Replacements in an antibody Fv directed at a SnoaL-like domain-containing protein

Target, a SnoaL-like domain-containing protein: MTMTGLDAWYGYMKSHDLGALRELLHPDAVFESPVVHTPQRGRDITFKYLASAEKVLGGPGFKYVGEWRNATGAVLEFENEIDGIKLNGVDIITFDDSGLITHFKVMVRPLKAINLLHRLMGEQLAAMSKPS

Starting Fv: VH: QVQLVQSGAEVKKPGSSVKVSCKASGGDFDNSLIHWVRQAPGQGLEWMGIILVAFGATYYNQRFKGRVTITADESTSTAYMELSSLRSEDTAVYYCARSSLASPPDDALDVWGQGTLVTVSS VL: DIVMTQTPLSLSVTPGQPASISCRSSQSLVDSNGKTYLHWYLQKPGQSPQLLIYEASNRFSGVPDRFSGSGSGTDFTLKISRVEAEDVGVYYCMQSFQILYTFGQGTKLEIK

Structure prediction before any mutation:
């Protein structure tokens, strides 16, 4: 469950394969952004947010620096630096019994980083970069 | 049912600005992208720009070179397009139209406003 | 910029006869997952444009089944199996593969 789903998530993080990302998501997956309040319900919109987040956050500065897990999920602490702004955040991920992601919530600090992500994520989602 | 209702026709002098409103009803405005498309008399459709409402994120057609500003007010469910430094060739019908991130037909403009005629004459 | 080219720019059709409109893009509109970012609109005289076909081949809600779309890559076709008087207007294709979104020039459909 958590071990299987988390191993698959780390596999995606290494491969950057958007097909693999889509396979990780439960059809009813919910995404909660650090920059807008409204939860995004469904696999398709969750995938768009996570794919966009990879383009924004997936540069060479990204690294996981902490991991906490239980039977149903994990909290993964990360750090990055984008456009000279350091950021620190957590991915809070819940898995079902088969290891599919049912909930993905992101929190970020500090305020400058939240504002940067708000701008960059909005730009990415509005442009809707297509898989190549 | 989502509807888009635009502000009324305007007559403007060259060099002035116009601000057209687009009020949404019957849907989830926050998850919408609002596009602006214009049509000069007897001509085809020209895409002007877009706003992703929840983020305030915009992209503009560079042909307008900073003369277009698109904004949205979530509290009133209204998007705005302002075109500055008006010229006679800006005489056109201006449409707002909606697309959605969430479901098909995503990226397609599935709801259109009624259009706003802007006439620029001396 | 993705250039969208429609042919013909005008056509005149006897009621009850079929019509076919072509749209060609300057680059592929298909992503790596096979999704096609090509849409068709009709603007009836004096009206706003309305969505007919999305993602090359899907009829939008309320669109009669005499309308169909096909094509892939760079070449797309809108067909009307039996033209009716209410089908008159200007047909536009549009790509949403990349921002800046672009339209074809339009195809004016008239009844003979």
């Amino acid at each position: 469950m958590t071990m299987t789903g988390l191993d698959a998530w780390y596999g995606y993080m290494k491969s950057h394969d958007l097909g693999a990302l889509r396979e990780l998501l439960h059809p009813d997956a919910v995404f909660e952004s650090p920059v807008v309040h409204t939860p995004q319900r469904g696999r398709d919109i969750t995938f768009k947010y996570l794919a966009s987040a990879e383009k924004v956050l997936g540069g060479p500065g990204f690294k996981y620096v902490g991991e906490w897990r239980n039977a149903t999920g994990a909290v993964l602490e990360f750090e990055n630096e984008i456009d000279g702004i350091k950021l620190n955040g957590v991915d809070i991920i819940t898995f079902d019994d088969s290891g599919l992601i049912t909930h993905f919530k992101v929190m970020v600090r500090p305020l400058k980083a939240i504002n940067l992500l708000h701008r960059l994520m909005g730009e990415q989602l509005a442009a809707m970069s297509k898989p190549s | 049912q989502v509807q888009l209702v635009q502000s009324g026709a305007e007559v403007k002098k060259p060099g002035s600005s116009v601000k057209v409103s687009c009020k949404a009803s019957g849907g989830d405005f926050d998850n919408s992208l609002i596009h602006w498309v214009r049509q000069a008399p007897g001509q085809g459709l020209e895409w002007m720009g877009i706003i992703l409402v929840a983020f305030g994120a915009t992209y503009y057609n560079q042909r307008f070179k900073g003369r277009v500003t698109i904004t949205a007010d979530e509290s009133t469910s209204t998007a705005y397009m302002e075109l500055s430094s008006l010229r006679s060739e800006d005489t056109a019908v201006y449409y707002c139209a909606r697309s959605s991130l969430a479901s098909p037909p995503d990226d397609a403009l599935d709801v259109w406003g009624q259009g706003t005629l802007v006439t620029v004459s001396s | 910029d993705i250039v969208m080219t429609q042919t013909p720019l005008s056509l005149s059709v006897t009621p009850g006869q079929p019509a076919s409109i072509s749209c060609r893009s300057s680059q592929s509109l298909v992503d790596s997952n096979g999704k096609t970012y090509l849409h068709w609109y009709l603007q009836k005289p004096g009206q706003s444009p309305q969505l007919l076909i999305y993602e090359a081949s899907n009829r939008f809600s309320g669109v009669p089944d005499r309308f169909s779309g096909s094509g892939s890559g760079t070449d797309f076709t809108l067909k009307i199996s039996r033209v009716e008087a209410e089908d008159v207007g200007v047909y536009y294709c549009m790509q949403s593969f990349q921002i800046l979104y672009t339209f074809g020039q339009g195809t004016k459909l008239e009844i003979k």

The site combined a hydrophobic patch (Val35, Val36, Tyr49 and the helix face from His118 to Ala126), a helix bearing Ile45 and Lys48, and the tail from Ser129 to Ser132. In the starting model, CDR-H2 covered the patch, CDR-H3 reached Lys48 and Lys130, and VL held the tail. Antibody residues carry a VH or VL prefix and the rest belong to the target, with numbering sequential along each chain.

All structures and effects were computed, and none was measured experimentally. Each variant was made from, and compared with, the best design up to that point, called the template.

1. VH Leu101→Lys ranked far lower than the starting design. This CDR-H3 leucine had rested against Ile45 while its backbone hydrogen-bonded to Lys48. The variant could not be placed reliably on the target, perhaps because lysine brought positive charge to a nonpolar contact beside Lys48.

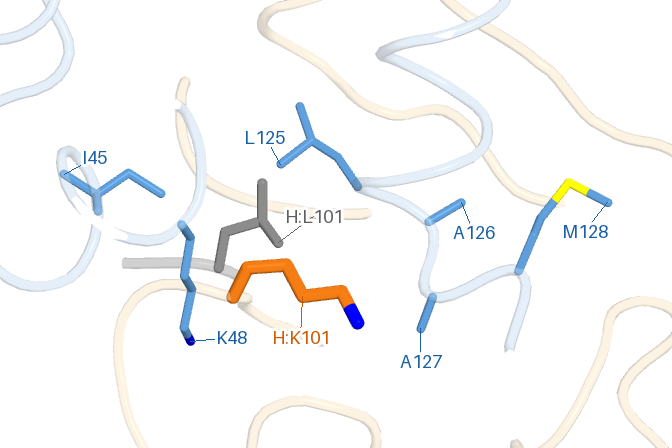
VH Leu101→Lys, with the old side chain in gray, the new one in orange and target residues including Ile45, Lys48 and Leu125 in blue. Dashes in these pictures mark polar contacts in a single prediction; only those that persist from model to model count as bonds in the text.

2. With VH Phe55→His + VH Tyr59→Arg, predicted binding was much weaker. In CDR-H2, the phenylalanine had nestled among Val35, Val36, Tyr49, His118, Met121, Gly122 and Leu125, while the tyrosine touched Ala126 and Ala127 and hydrogen-bonded to the Glu123 backbone. No dependable model of the complex emerged. A smaller, polar ring probably suited the patch poorly, but the arginine may have contributed too.

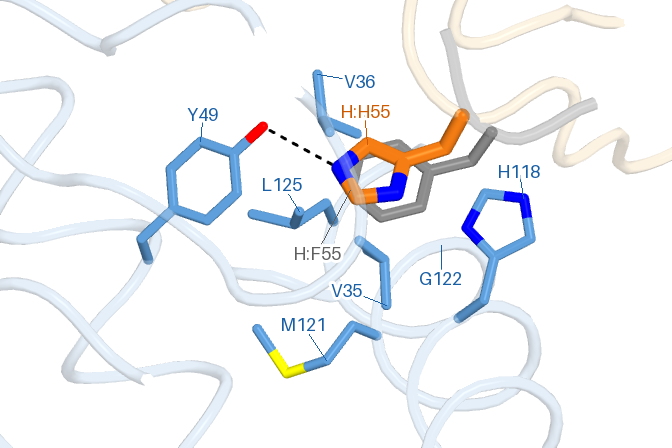
VH Phe55→His among Val35, Val36, Tyr49, Met121 and Leu125.

3. VH Ala57→Val + VL Tyr37→Trp was expected to help, and the pair entered the template. Both positions kept their partners, Gly122 for the CDR-H2 valine and Lys130 for the CDR-L1 tryptophan. Nearby, VH Leu52 reached Gly122, VH Phe55 traded packing against His118 for a hydrogen bond from its own backbone, and VH Tyr59 left Ala127. The larger side chains plausibly covered their partners better, although this variant could not separate their effects.

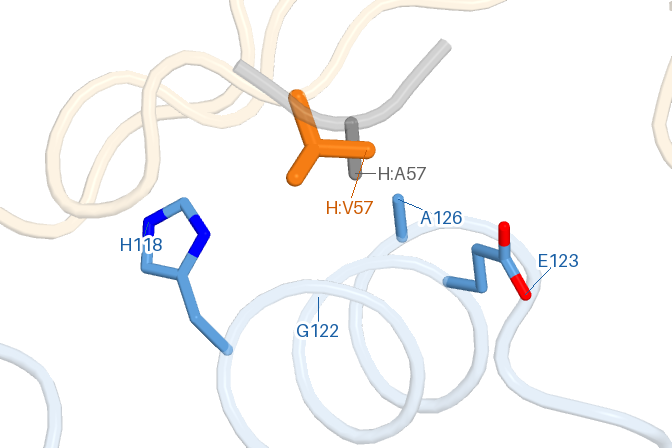
VH Ala57→Val with His118, Gly122, Glu123 and Ala126.

4. VH Ala54→Trp + VH Leu101→Arg ranked far below the new template. The CDR-H2 alanine had only grazed Val36, whereas the leucine lay against Ile45, Lys48 and Leu125. The variant's binding mode was uncertain. A positive charge near Lys48 was again a suspect, as was crowding by the tryptophan.

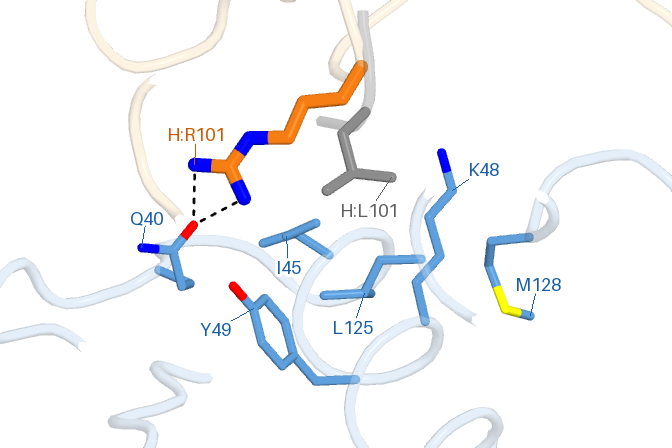
VH Leu101→Arg beside Ile45, Lys48, Tyr49 and Leu125.

5. VH Asp106→Pro weakened predicted binding. The CDR-H3 aspartate had formed a salt bridge with Lys48, and proline found no lasting partner. Hydrogen bonds appeared from VH Asp30 to Thr38 and from VH Asn31 to Gln40, but apparently did not offset the missing charge pair and lost contacts with His118, Glu123 and Ala126.

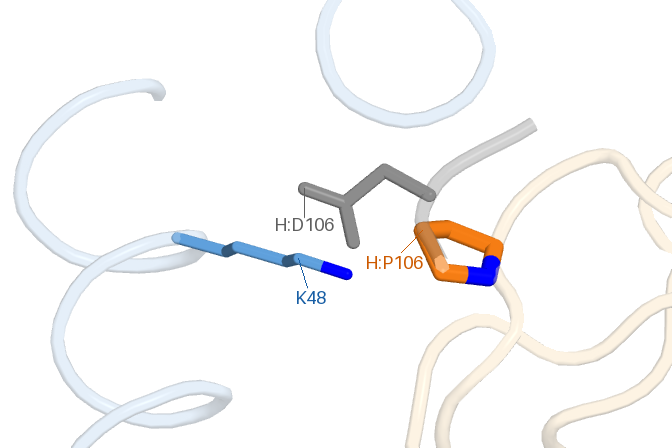
VH Asp106→Pro with Lys48.

6. VH Phe55→Tyr was expected to hurt. The ring stayed in the hydrophobic patch and even gained a hydrogen bond to Tyr49, while VH Tyr59 stopped packing against Glu123 and Ala126. Burying a hydroxyl may have cost more than the new bond returned, or it may have nudged the loop aside.

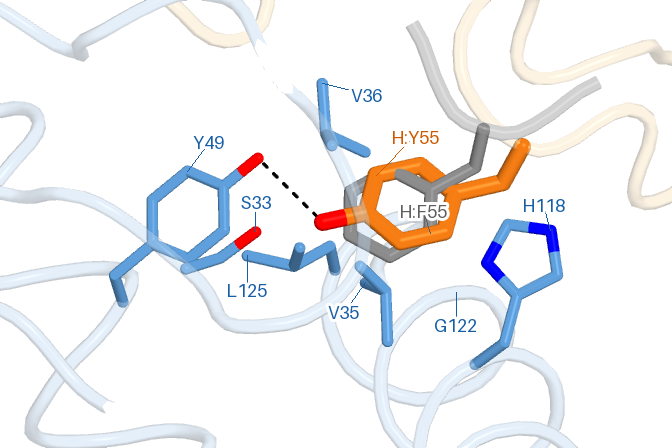
VH Phe55→Tyr among Val35, Val36, Tyr49, His118 and Leu125.

7. For VH Leu52→Asn, predicted binding was far weaker. This CDR-H2 leucine had covered Gly122, and with asparagine the Fv found no convincing position. Glycine leaves a flat spot on a helix, which probably favored a nonpolar cover over an amide needing hydrogen-bond partners.

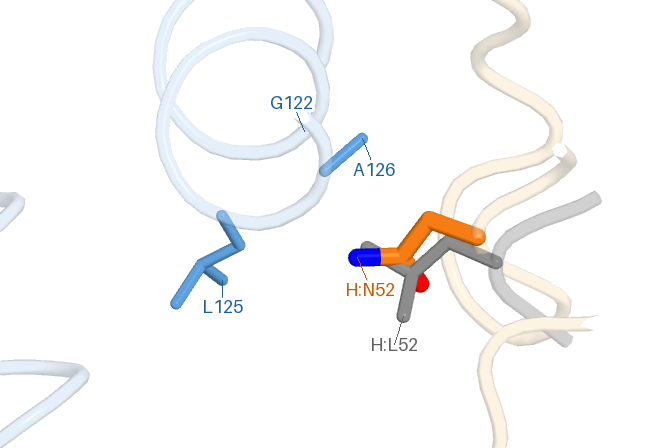
VH Leu52→Asn with Gly122, Leu125 and Ala126.

8. VH Leu101→Val ranked much lower. Leucine had spanned Ile45, Lys48 and Leu125, and the valine complex was too uncertain to read. Since valine is also nonpolar, charge alone could not explain the results at this position. Leucine's reach and shape seemed to matter as well.

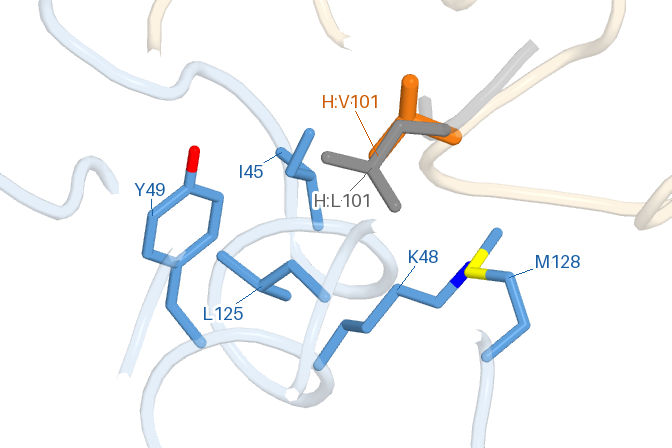
VH Leu101→Val beside Ile45, Lys48, Tyr49 and Leu125.

9. VL Trp37→Tyr, a return to the starting residue, gave weaker predicted binding. Tyrosine hydrogen-bonded to the Ser129 backbone instead of lying against Lys130, and the VH contacts shifted as in variant 5. Because VH Val57 remained, this isolated a benefit of the tryptophan, probably its broader aromatic face against the lysine.

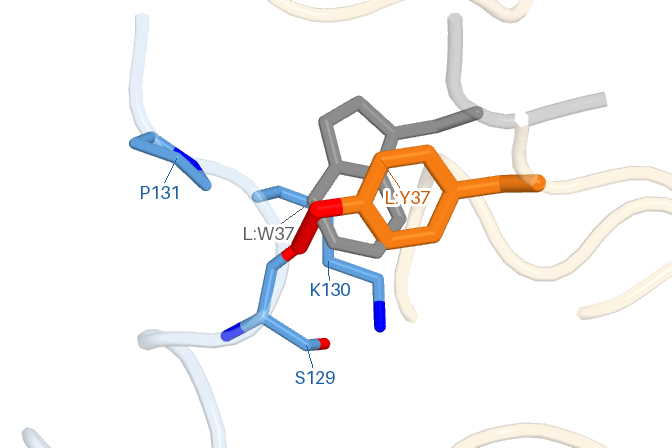
VL Trp37→Tyr with Ser129, Lys130 and Pro131.

10. VH Leu33→Phe made predicted binding much stronger and was carried into the template. This CDR-H1 position touched Ala126 both before and after. VH Asp30 and VH Asn31 gained hydrogen bonds to Thr38 and Gln40, and VH Phe55 went back to packing against His118, while VH Leu52 and VH Tyr59 lost their packing against Gly122 and Glu123. The ring may have filled the space over the small alanine better. The same hydrogen bonds had appeared in lower-ranking variants, so the contacts did not fully explain the gain.

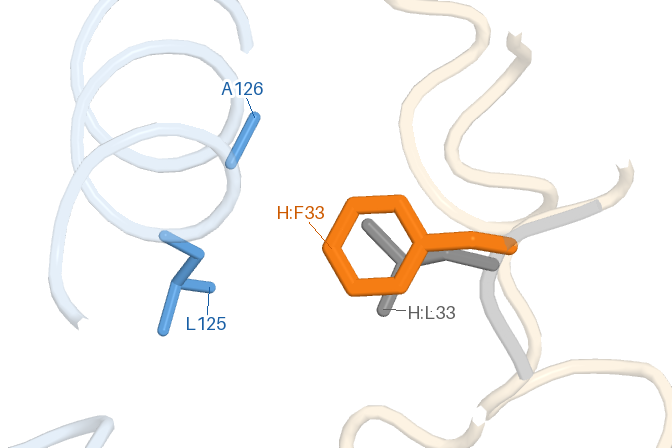
VH Leu33→Phe with Leu125 and Ala126.

11. VL Tyr101→Asn left the ranking essentially unchanged and was not kept. Either residue at this CDR-L3 position merely brushed Lys130, suggesting that the ring contributed little. VL Ser32 lost its packing against Ser132 without evident cost.

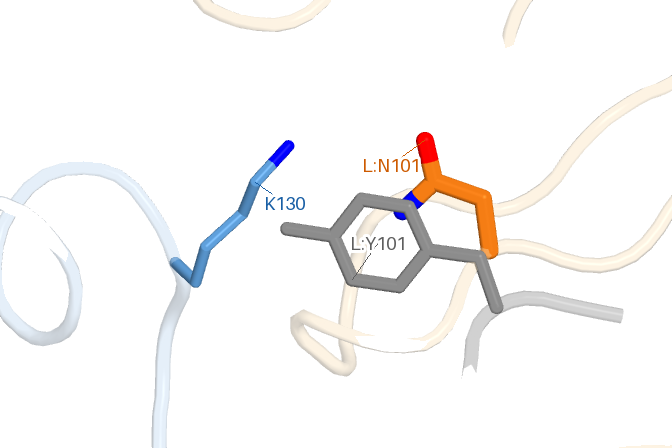
VL Tyr101→Asn with Lys130.

12. VH Ser99→Ala ranked lower. Neither residue at this CDR-H3 position made a persistent contact with the target. Elsewhere, VH Leu52 regained Gly122, VL Trp37 reached Pro131 and VL Ser32 slipped off Ser132, none of which clearly explained the result. The serine hydroxyl may have supported the loop's shape.

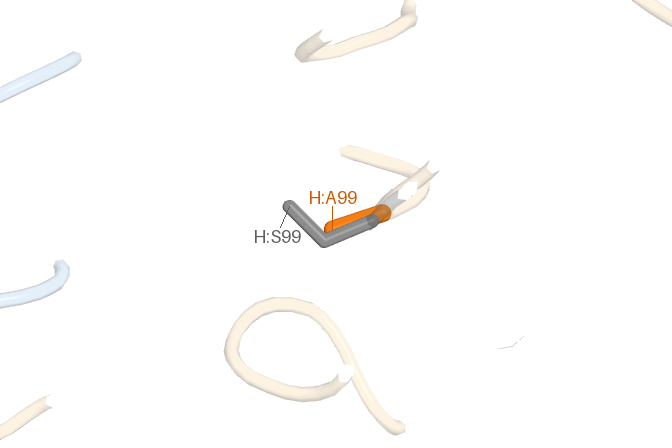
VH Ser99→Ala, with no target residue near enough to be drawn.

13. Together, VL Ser32→Met + VL Trp37→Thr were expected to hurt. The serine had hydrogen-bonded to the Pro131 backbone and touched Ser132, and the tryptophan had flanked Lys130. Neither new residue engaged the target consistently. CDR-L1 thus appeared to loosen its hold on the tail, though the share of each replacement was unresolved.

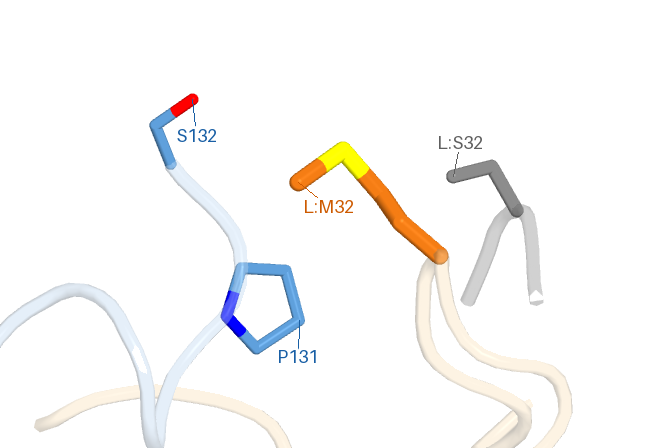
VL Ser32→Met with Pro131 and Ser132.

14. VH Asp106→Pro + VH Asp107→Asn ranked below the template. The salt bridges to Lys48 and Lys130 both disappeared, leaving the proline unengaged and the asparagine hydrogen-bonded to the Ser129 backbone. New contacts from VL Trp37 and VL Phe97 to Pro131 evidently did not compensate. Proline alone had already ranked lower, so the cost of the asparagine remained unknown.

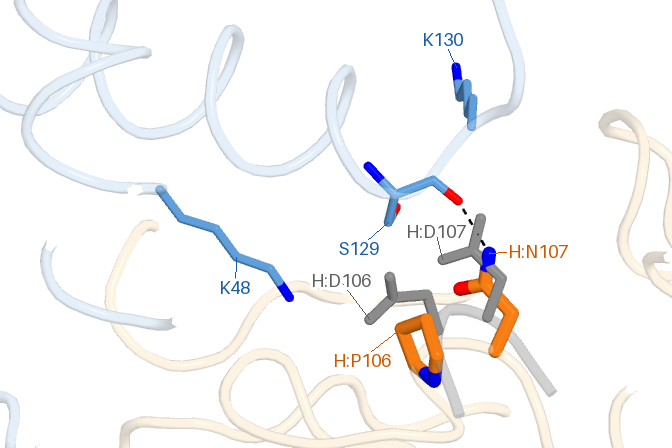
VH Asp106→Pro + VH Asp107→Asn with Lys48, Ser129 and Lys130.

The best design was variant 10, carrying VH Leu33→Phe + VH Ala57→Val + VL Tyr37→Trp. It ranked far higher than the start, and its interface was predicted with moderate confidence.

Final Fv: VH: QVQLVQSGAEVKKPGSSVKVSCKASGGDFDNSFIHWVRQAPGQGLEWMGIILVAFGVTYYNQRFKGRVTITADESTSTAYMELSSLRSEDTAVYYCARSSLASPPDDALDVWGQGTLVTVSS VL: DIVMTQTPLSLSVTPGQPASISCRSSQSLVDSNGKTWLHWYLQKPGQSPQLLIYEASNRFSGVPDRFSGSGSGTDFTLKISRVEAEDVGVYYCMQSFQILYTFGQGTKLEIK

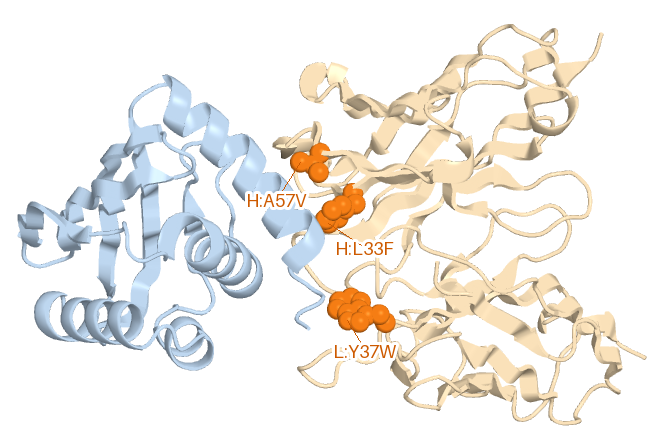
The final complex, with the target in pale blue, the Fv in pale orange and the side chains that differ from the start as orange spheres.

Against this target, the predictions favored a closely fitted nonpolar core: VH Phe55 in the hydrophobic patch, VH Leu101 against Ile45, and VH Leu52 and VH Phe33 over the helix around Ala126. VH Val57 covered Gly122, although its own benefit was never isolated. Around that core they favored acidic partners for the lysines, VH Asp106 for Lys48 and, less certainly, VH Asp107 for Lys130. The tail was best served by the broad ring of VL Trp37, with VL Ser32 bonding to its backbone. The predictions argued against polar or charged groups in the core, a shorter side chain in place of VH Leu101, and loss of the salt bridges or tail contacts. They also favored keeping VH Ser99, despite its lack of a lasting contact with the target.